Sequential substitutions in a nanobody modelled against the toxin RelE

The target is the bacterial toxin RelE, and the binder is a nanobody (VHH); residues in both are numbered sequentially along the chains shown.

Target sequence, RelE: MSDAPTDSPAPYRVEVASPARRDLQRLPSRIVHAVIEFISGPLAGNPHRLSKPLRNDLAGLHSARRGDYRVLLRIDDPNHTIVVVRIDHRAHAYRT
Starting nanobody sequence: QVQLQESGGGLVQAGGSLRLSCTVSGRISENAAMGWFRQAAGKGREFVAAMAWGIDYTYHTDSVKGRFTISKDSAKNTMYLQMNSLKPEDTAVYYCAHNDNLIRILRLEGYKNWGQGTQVTVSS

This is the structural model for those sequences.
């Protein structure tokens, strides 16, 4: 383990809730691949920097947007865990 | 805790086919993934293919795309690797591995339970 001069935290543990798992099942393989790389890498490394808190009906959740998709997550800092609850991909492309 | 047992390795001529099996004892979660890896003599272990257990997602490394196909039979708790058009470069010990977190399916460090390996030898 290298000695980092900053307190770079370990990556968050990632849990995928059932609705997000079902979202992944409906996505093309290329998009699933991209989403997995984003969530397991950059997002897990710094979820607070890469997401924005949501308001109103979605208070308590965060949104991380990457290209053509959005990841909705709950950040559980006490357990150093993020819980991915939804994954949306250009909703208008799948609406009909 | 899962335990893994590979079978189906052997000696085959170039152009031939083999089907590897990985039988899993213990429960495989819908949030898990399974993978095939290989290690040739004198080289490191490399990714071959992987599949999520609870969603329809598979990955194959470029060198095996179109030739190898990962699949499963959930009723038998068994994962397969169908290996067609085998080349001498495919010669290696093949390992199956279990990953309890599908989001880490593409990360080697996510695979924490491993089989003992099965030798595949492809002669020219």

All structures here are computed, and every gain or loss in binding is a structure prediction model's scoring of that variant's interface, not a laboratory measurement.

Trial 1 applies R107E to the starting design, which serves as the first working design. Arg107 lies in CDR3 of the nanobody, where it packs against target Ser40, at a helix, and hydrogen-bonds to it. The substitution replaces a positive charge with a negative one. The variant scores far below the working design, which stays unchanged. The model finds no settled position for Glu107, so the Ser40 contacts cannot be counted on; their loss is a likely reason for the drop.

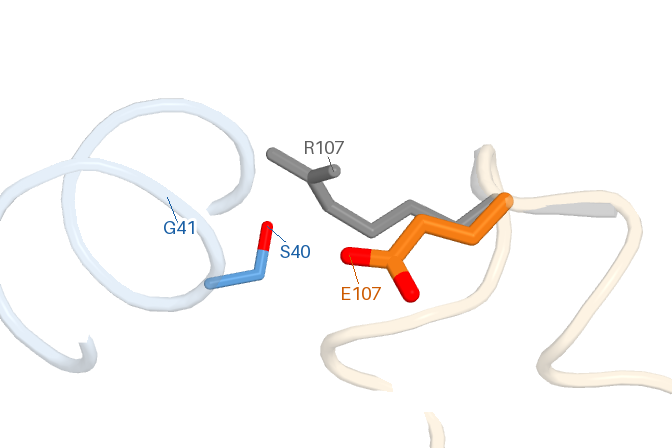
Close-up of R107E laid onto the earlier design's pose, with the old side chain in gray, the new one in orange and target residues Ser40 and Gly41 in blue. Dashes in these pictures mark polar contacts in a single prediction; the discussion ignores those that don't recur across predictions.

Trial 2 returns to the same position with R107Y, exchanging the charged Arg107 and its Ser40 contacts for an aromatic side chain. It comes out behind in the prediction, and Arg107 is kept. Tyr107 still packs on Ser40 but no longer hydrogen-bonds to it, which may account for the loss. A new hydrogen bond from the backbone of binder Gly54 to target Gln25 does not make up the difference.

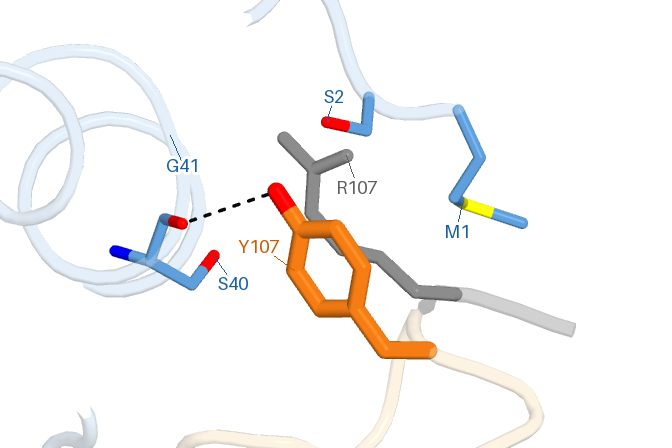
Close-up of R107Y, with target residues Met1, Ser2, Ser40 and Gly41.

Trial 3 is D56N, in CDR2. Asp56 makes only marginal contact with target Gln25, and the substitution removes its negative charge while leaving a polar side chain of similar size. The variant scores above the working design, and D56N is carried forward. Asn56 itself has no steady contact with the target. Nearby, binder Leu102 now packs on target Arg21, while Ile55 loses its packing there. These contacts do not explain the gain.

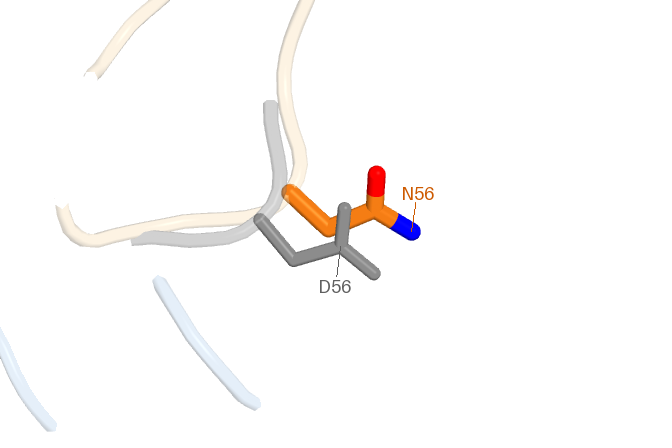
Close-up of D56N, where no target residue is close enough to be drawn.

Trial 4 is Y57R, also in CDR2. Tyr57 lays its ring against Val32, His33 and Ile36 on a target helix and hydrogen-bonds to His33. Arginine is long and charged, with more capacity for hydrogen bonds. The substitution is predicted to be strongly deleterious, and Tyr57 stays. The Arg57 side chain does hydrogen-bond to Ser29 and to the backbone of Leu24, Gln25 and Leu27, yet of the old packing it keeps only Val32. The new polar contacts probably do not repay the lost packing on His33 and Ile36.

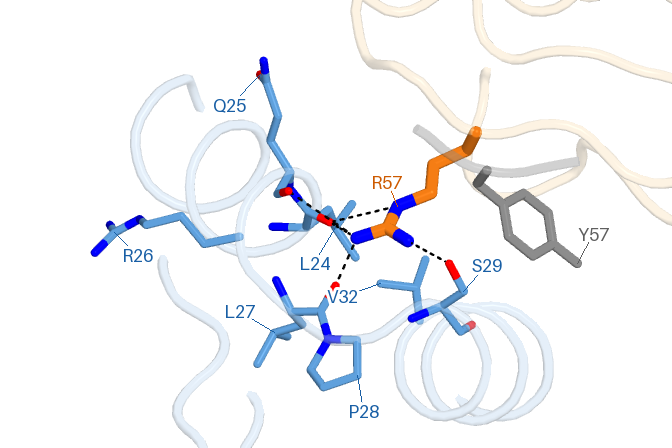
Close-up of Y57R, with target residues Leu24, Gln25, Arg26, Leu27, Pro28, Ser29 and Val32.

Trial 5 is L102F, in CDR3. Leu102 packs on target Arg21 alone, and phenylalanine offers a larger, aromatic surface at the same point. The variant comes out ahead in the prediction, so the working design now carries D56N and L102F. Phe102 covers Val16 and Leu24 as well as Arg21, and this broader packing is a plausible source of the gain, even though binder Tyr59 gives up its packing on His33.

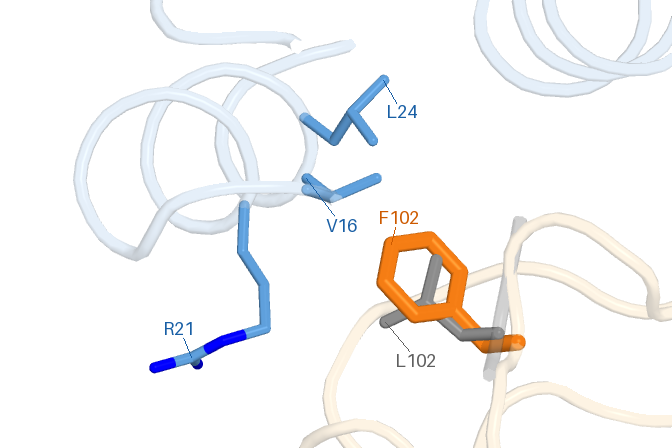
Close-up of L102F, with target residues Val16, Arg21 and Leu24.

Trial 6 joins two substitutions, Y57N + L106P. Tyr57 holds the helix contacts described above, and Leu106, in CDR3, packs on target Glu37. The pair scores far below the working design and is dropped. Asn57 retains packing on Val32 only, and Pro106 has little left of the Glu37 contact. Both positions lose contact, so the trial cannot say how much each contributes.

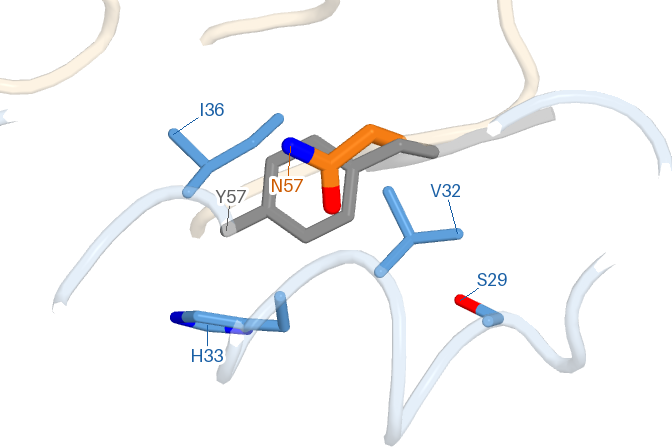
Close-up of Y57N, with target residues Ser29, Val32, His33 and Ile36.

Trial 7 tests Y57H alone. Histidine is also aromatic, but smaller than the tyrosine that packs on Val32, His33 and Ile36. It scores below the working design, which keeps Tyr57. His57 packs on Ser29 and Val32 and hydrogen-bonds to Ser29, but it no longer touches His33 or Ile36. As with arginine, losing those two contacts is the likely cost.

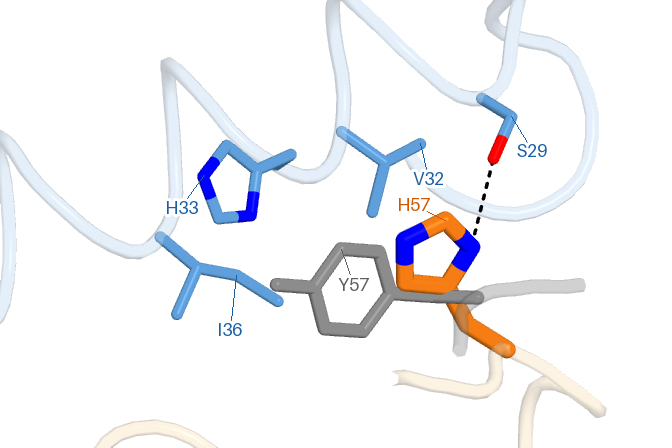
Close-up of Y57H, with target residues Ser29, Val32, His33 and Ile36.

Trial 8 makes two changes in CDR3, R104Y + R107K. Arg104 has no steady contact with the target, and Arg107 by this stage only grazes Ser40. One substitution trades charge for an aromatic ring; the other keeps the positive charge. Together they are predicted to be beneficial, and both join the working design, now D56N + L102F + R104Y + R107K. The Tyr104 side chain packs on Val14 and Ser40 and hydrogen-bonds to the backbone of Val14, in a target strand, while Lys107 packs on Ser40. Either change, or both, could be behind the gain.

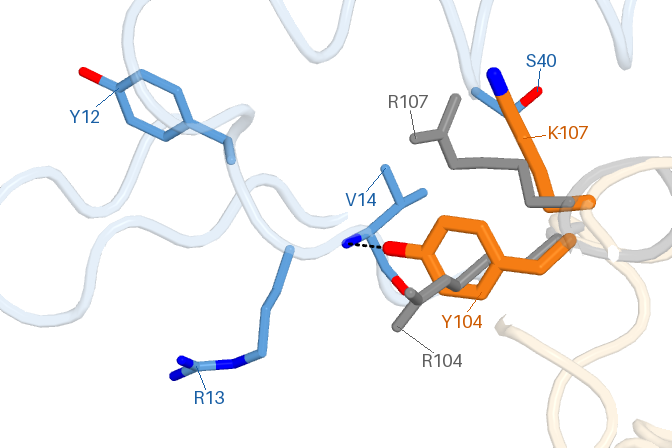
Close-up of R104Y + R107K, with target residues Tyr12, Arg13, Val14 and Ser40.

Trial 9 is Y104R, which restores arginine at position 104 while leaving Lys107 in place. At stake are the packing on Val14 and Ser40 and the hydrogen bond to the Val14 backbone. The variant scores below the working design, so Tyr104 is retained. Arg104 again finds no steady partner on the target. This isolates a predicted benefit of tyrosine at 104 when lysine is at 107; the effect of R107K alone remains unknown.

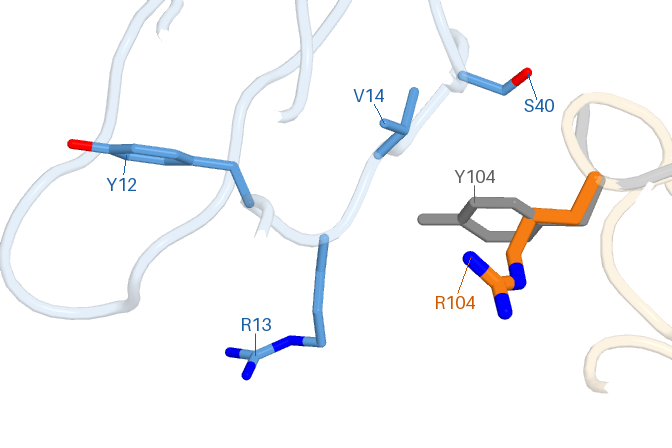
Close-up of Y104R, with target residues Tyr12, Arg13, Val14 and Ser40.

Trial 10 is I103Q, in the middle of CDR3. Ile103 packs on Val14 and Val16 from the target's strands and on Ile36 and Ile39 from a helix. Glutamine is polar where isoleucine is greasy. It falls behind in the prediction and is not kept. The Gln103 side chain gains a hydrogen bond to the Val14 backbone and still packs on the two valines, but it loses both isoleucines. A polar side chain is probably a poor match for this hydrophobic patch.

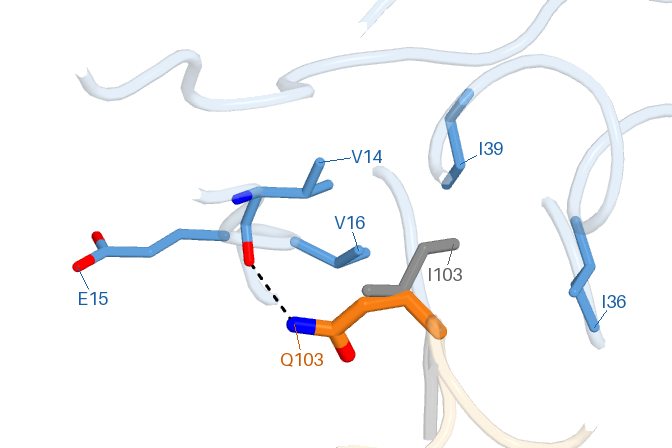
Close-up of I103Q, with target residues Val14, Glu15, Val16, Ile36 and Ile39.

Trial 11 is Y104P, which replaces the Tyr104 ring and its hydroxyl group with a small, rigid residue. The prediction is much worse, and the working design stands. Pro104 scarcely meets Ser40 and loses Val14 altogether. Neighbors shift too: Phe102 leaves Arg21, Ile103 leaves Val16 and Ile105 leaves Ile36. Proline restricts the backbone, which may have disturbed the loop beyond the loss of one side chain.

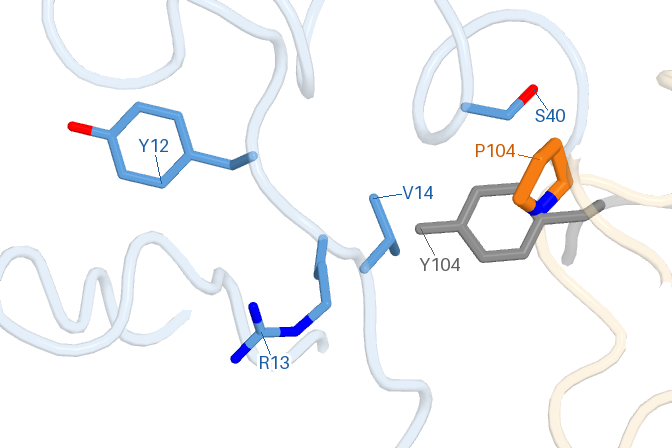
Close-up of Y104P, with target residues Tyr12, Arg13, Val14 and Ser40.

Trial 12 combines Y59E + F102Q. Tyr59, in CDR2, has only slight contact with target His33, whereas Phe102 packs on Val16, Arg21 and Leu24. The double variant scores far below the working design and is set aside. Glu59 gains a hydrogen bond to His33, but Gln102 keeps only a trace of contact with Arg21. The lost Phe102 packing is a reasonable suspect, though the two effects are not separated.

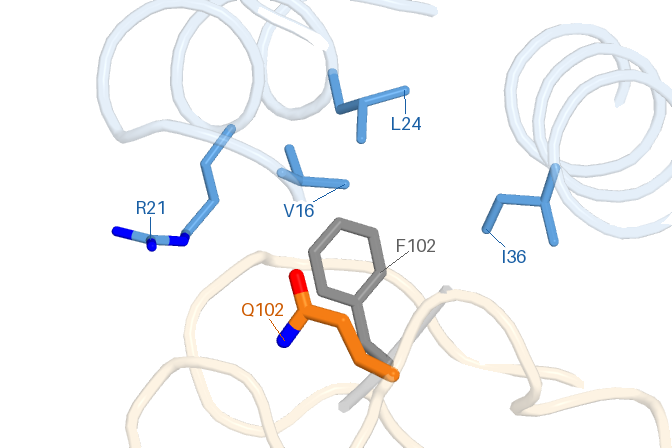
Close-up of F102Q, with target residues Val16, Arg21, Leu24 and Ile36.

Trial 13 is Y104G, which removes the side chain that packs on Val14 and Ser40 and hydrogen-bonds to the Val14 backbone. It is predicted to be deleterious, and Tyr104 remains. Gly104 has no steady target contact, and Ile103 exchanges its packing on Ile36 for packing on Ser40. With no side chain, glycine cannot replace what tyrosine provides.

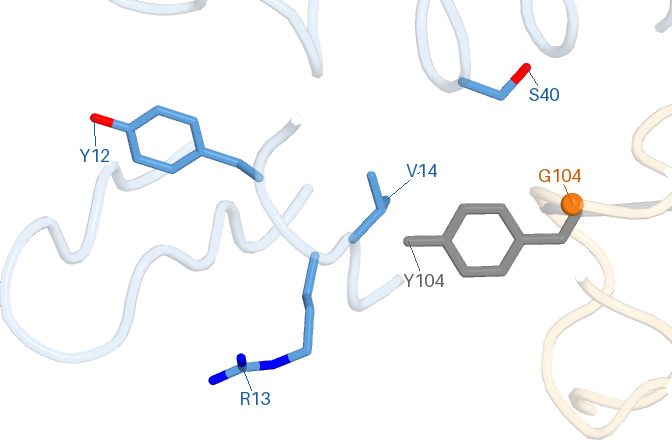
Close-up of Y104G, with target residues Tyr12, Arg13, Val14 and Ser40.

Trial 14 is I103L, a change between two hydrophobic side chains of equal size but different branching, at the position that packs on Val14, Val16, Ile36 and Ile39. The variant comes out far behind, and Ile103 is kept. Leu103 holds the two valines but loses Ile36 and Ile39, as glutamine did, and Lys107 loses its packing on Ser40. Side-chain shape seems to matter here as well as hydrophobicity, although the contacts do not show why leucine fares worse than glutamine.

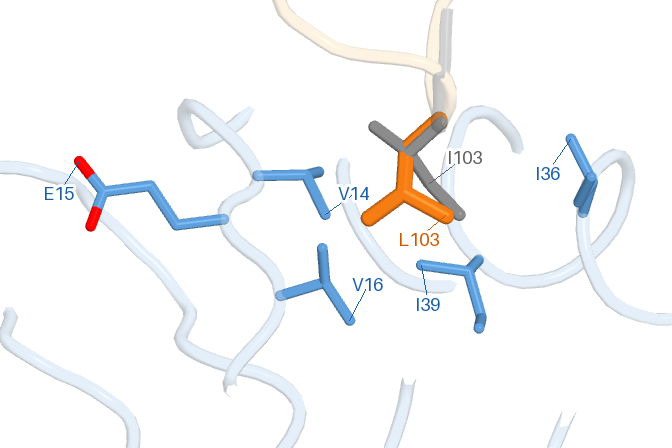
Close-up of I103L, with target residues Val14, Glu15, Val16, Ile36 and Ile39.

Trial 15 is L106V, shortening a CDR3 side chain that now packs on His33, Ile36 and Glu37 of the target helix. It scores below the working design, which keeps Leu106. Val106 makes no steady contact, probably because it is too short. Ile103 and Ile105 also lose Ile36, and Lys107 loses Ser40.

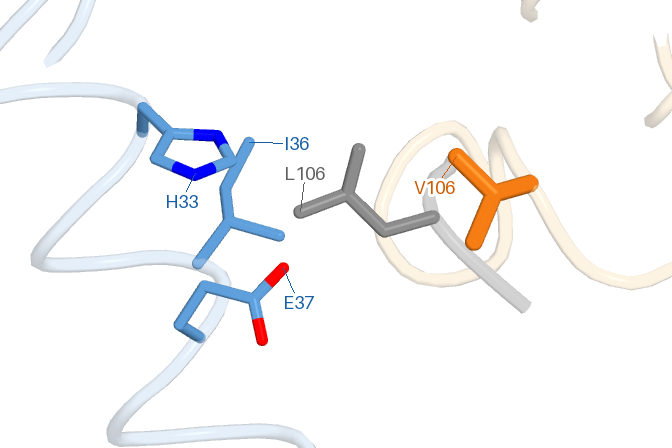
Close-up of L106V, with target residues His33, Ile36 and Glu37.

Trial 16 is I55Y, in CDR2. Ile55 packs on Arg21, Leu24 and Gln25, and tyrosine is bulkier and aromatic. The substitution is predicted to be strongly deleterious, so Ile55 stays. Tyr55 still packs on Leu24 and Gln25 but not on Arg21. That single lost contact seems small beside the size of the drop; the bulk of the ring may fit poorly here.

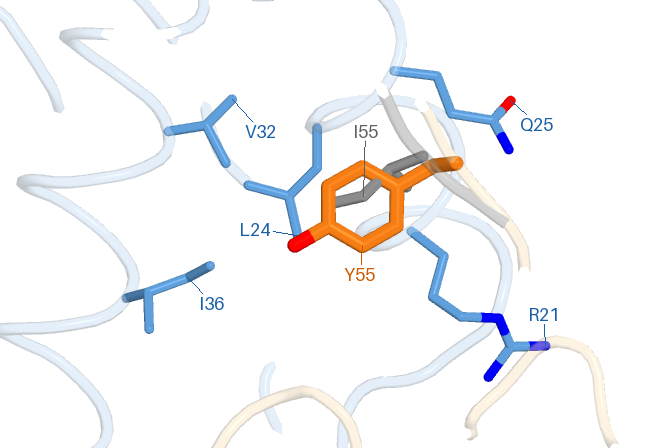
Close-up of I55Y, with target residues Arg21, Leu24, Gln25, Val32 and Ile36.

Trial 17 is E30Q, in CDR1. Glu30 packs on target Arg21 and forms a salt bridge with it; glutamine is similar in size but uncharged. The outcome is predicted to be neutral, and the working design is left as it was. Gln30 barely reaches Arg21, so the salt bridge is gone with almost no change in score. The prediction gives this contact little weight, for reasons the contacts do not reveal.

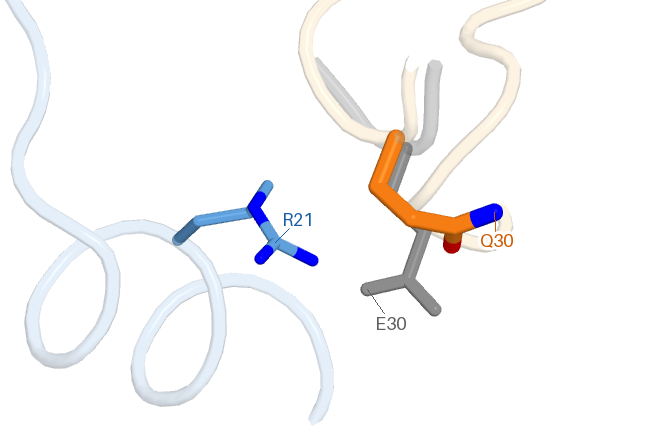
Close-up of E30Q, with target residue Arg21.

The best design overall is therefore the one carrying D56N + L102F + R104Y + R107K, which scores far above the starting design.

Final nanobody sequence: QVQLQESGGGLVQAGGSLRLSCTVSGRISENAAMGWFRQAAGKGREFVAAMAWGINYTYHTDSVKGRFTISKDSAKNTMYLQMNSLKPEDTAVYYCAHNDNFIYILKLEGYKNWGQGTQVTVSS

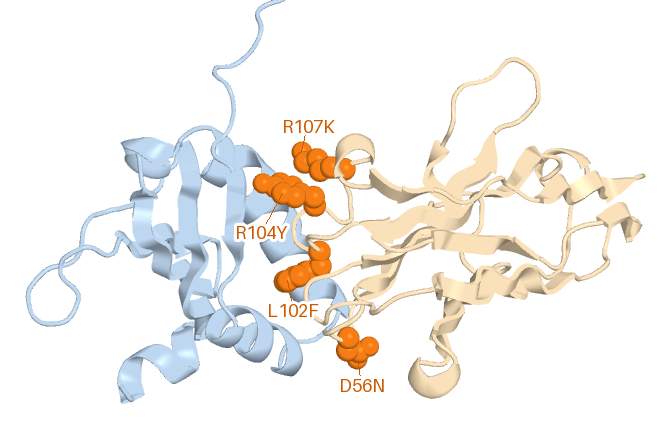
The whole final complex, with the target in pale blue, the binder in pale orange and the side chains that differ from the start as orange spheres.

Taken together, the predictions favor a binder that covers the hydrophobic surface RelE presents between its strand residues Val14 and Val16 and its helix residues Leu24, Val32, Ile36 and Ile39. Position 103 calls for isoleucine: both glutamine and leucine lose the helix isoleucines and score lower. Position 57 calls for tyrosine, whose ring packs on His33 and Ile36; arginine and histidine form other hydrogen bonds without compensating. Position 104 favors tyrosine, which joins packing to a hydrogen bond with the Val14 backbone, over arginine, glycine and especially proline. Leucine at 106 and isoleucine at 55 are each preferred to the one replacement tested alone, valine and tyrosine respectively. At 102, phenylalanine improves on leucine, while the harm seen with glutamine there is shared with a second substitution.

Near Ser40, position 107 tolerates a positive side chain and disfavors glutamate and, less severely, tyrosine; whether lysine improves on arginine is unresolved. Asparagine is preferred to aspartate at 56, without a clear contact to explain it. The salt bridge from Glu30 to Arg21 appears dispensable. The main things to avoid are trading hydrophobic or aromatic packing for polar contacts at 57 and 103, shortening the side chain at 106, and placing proline at 104.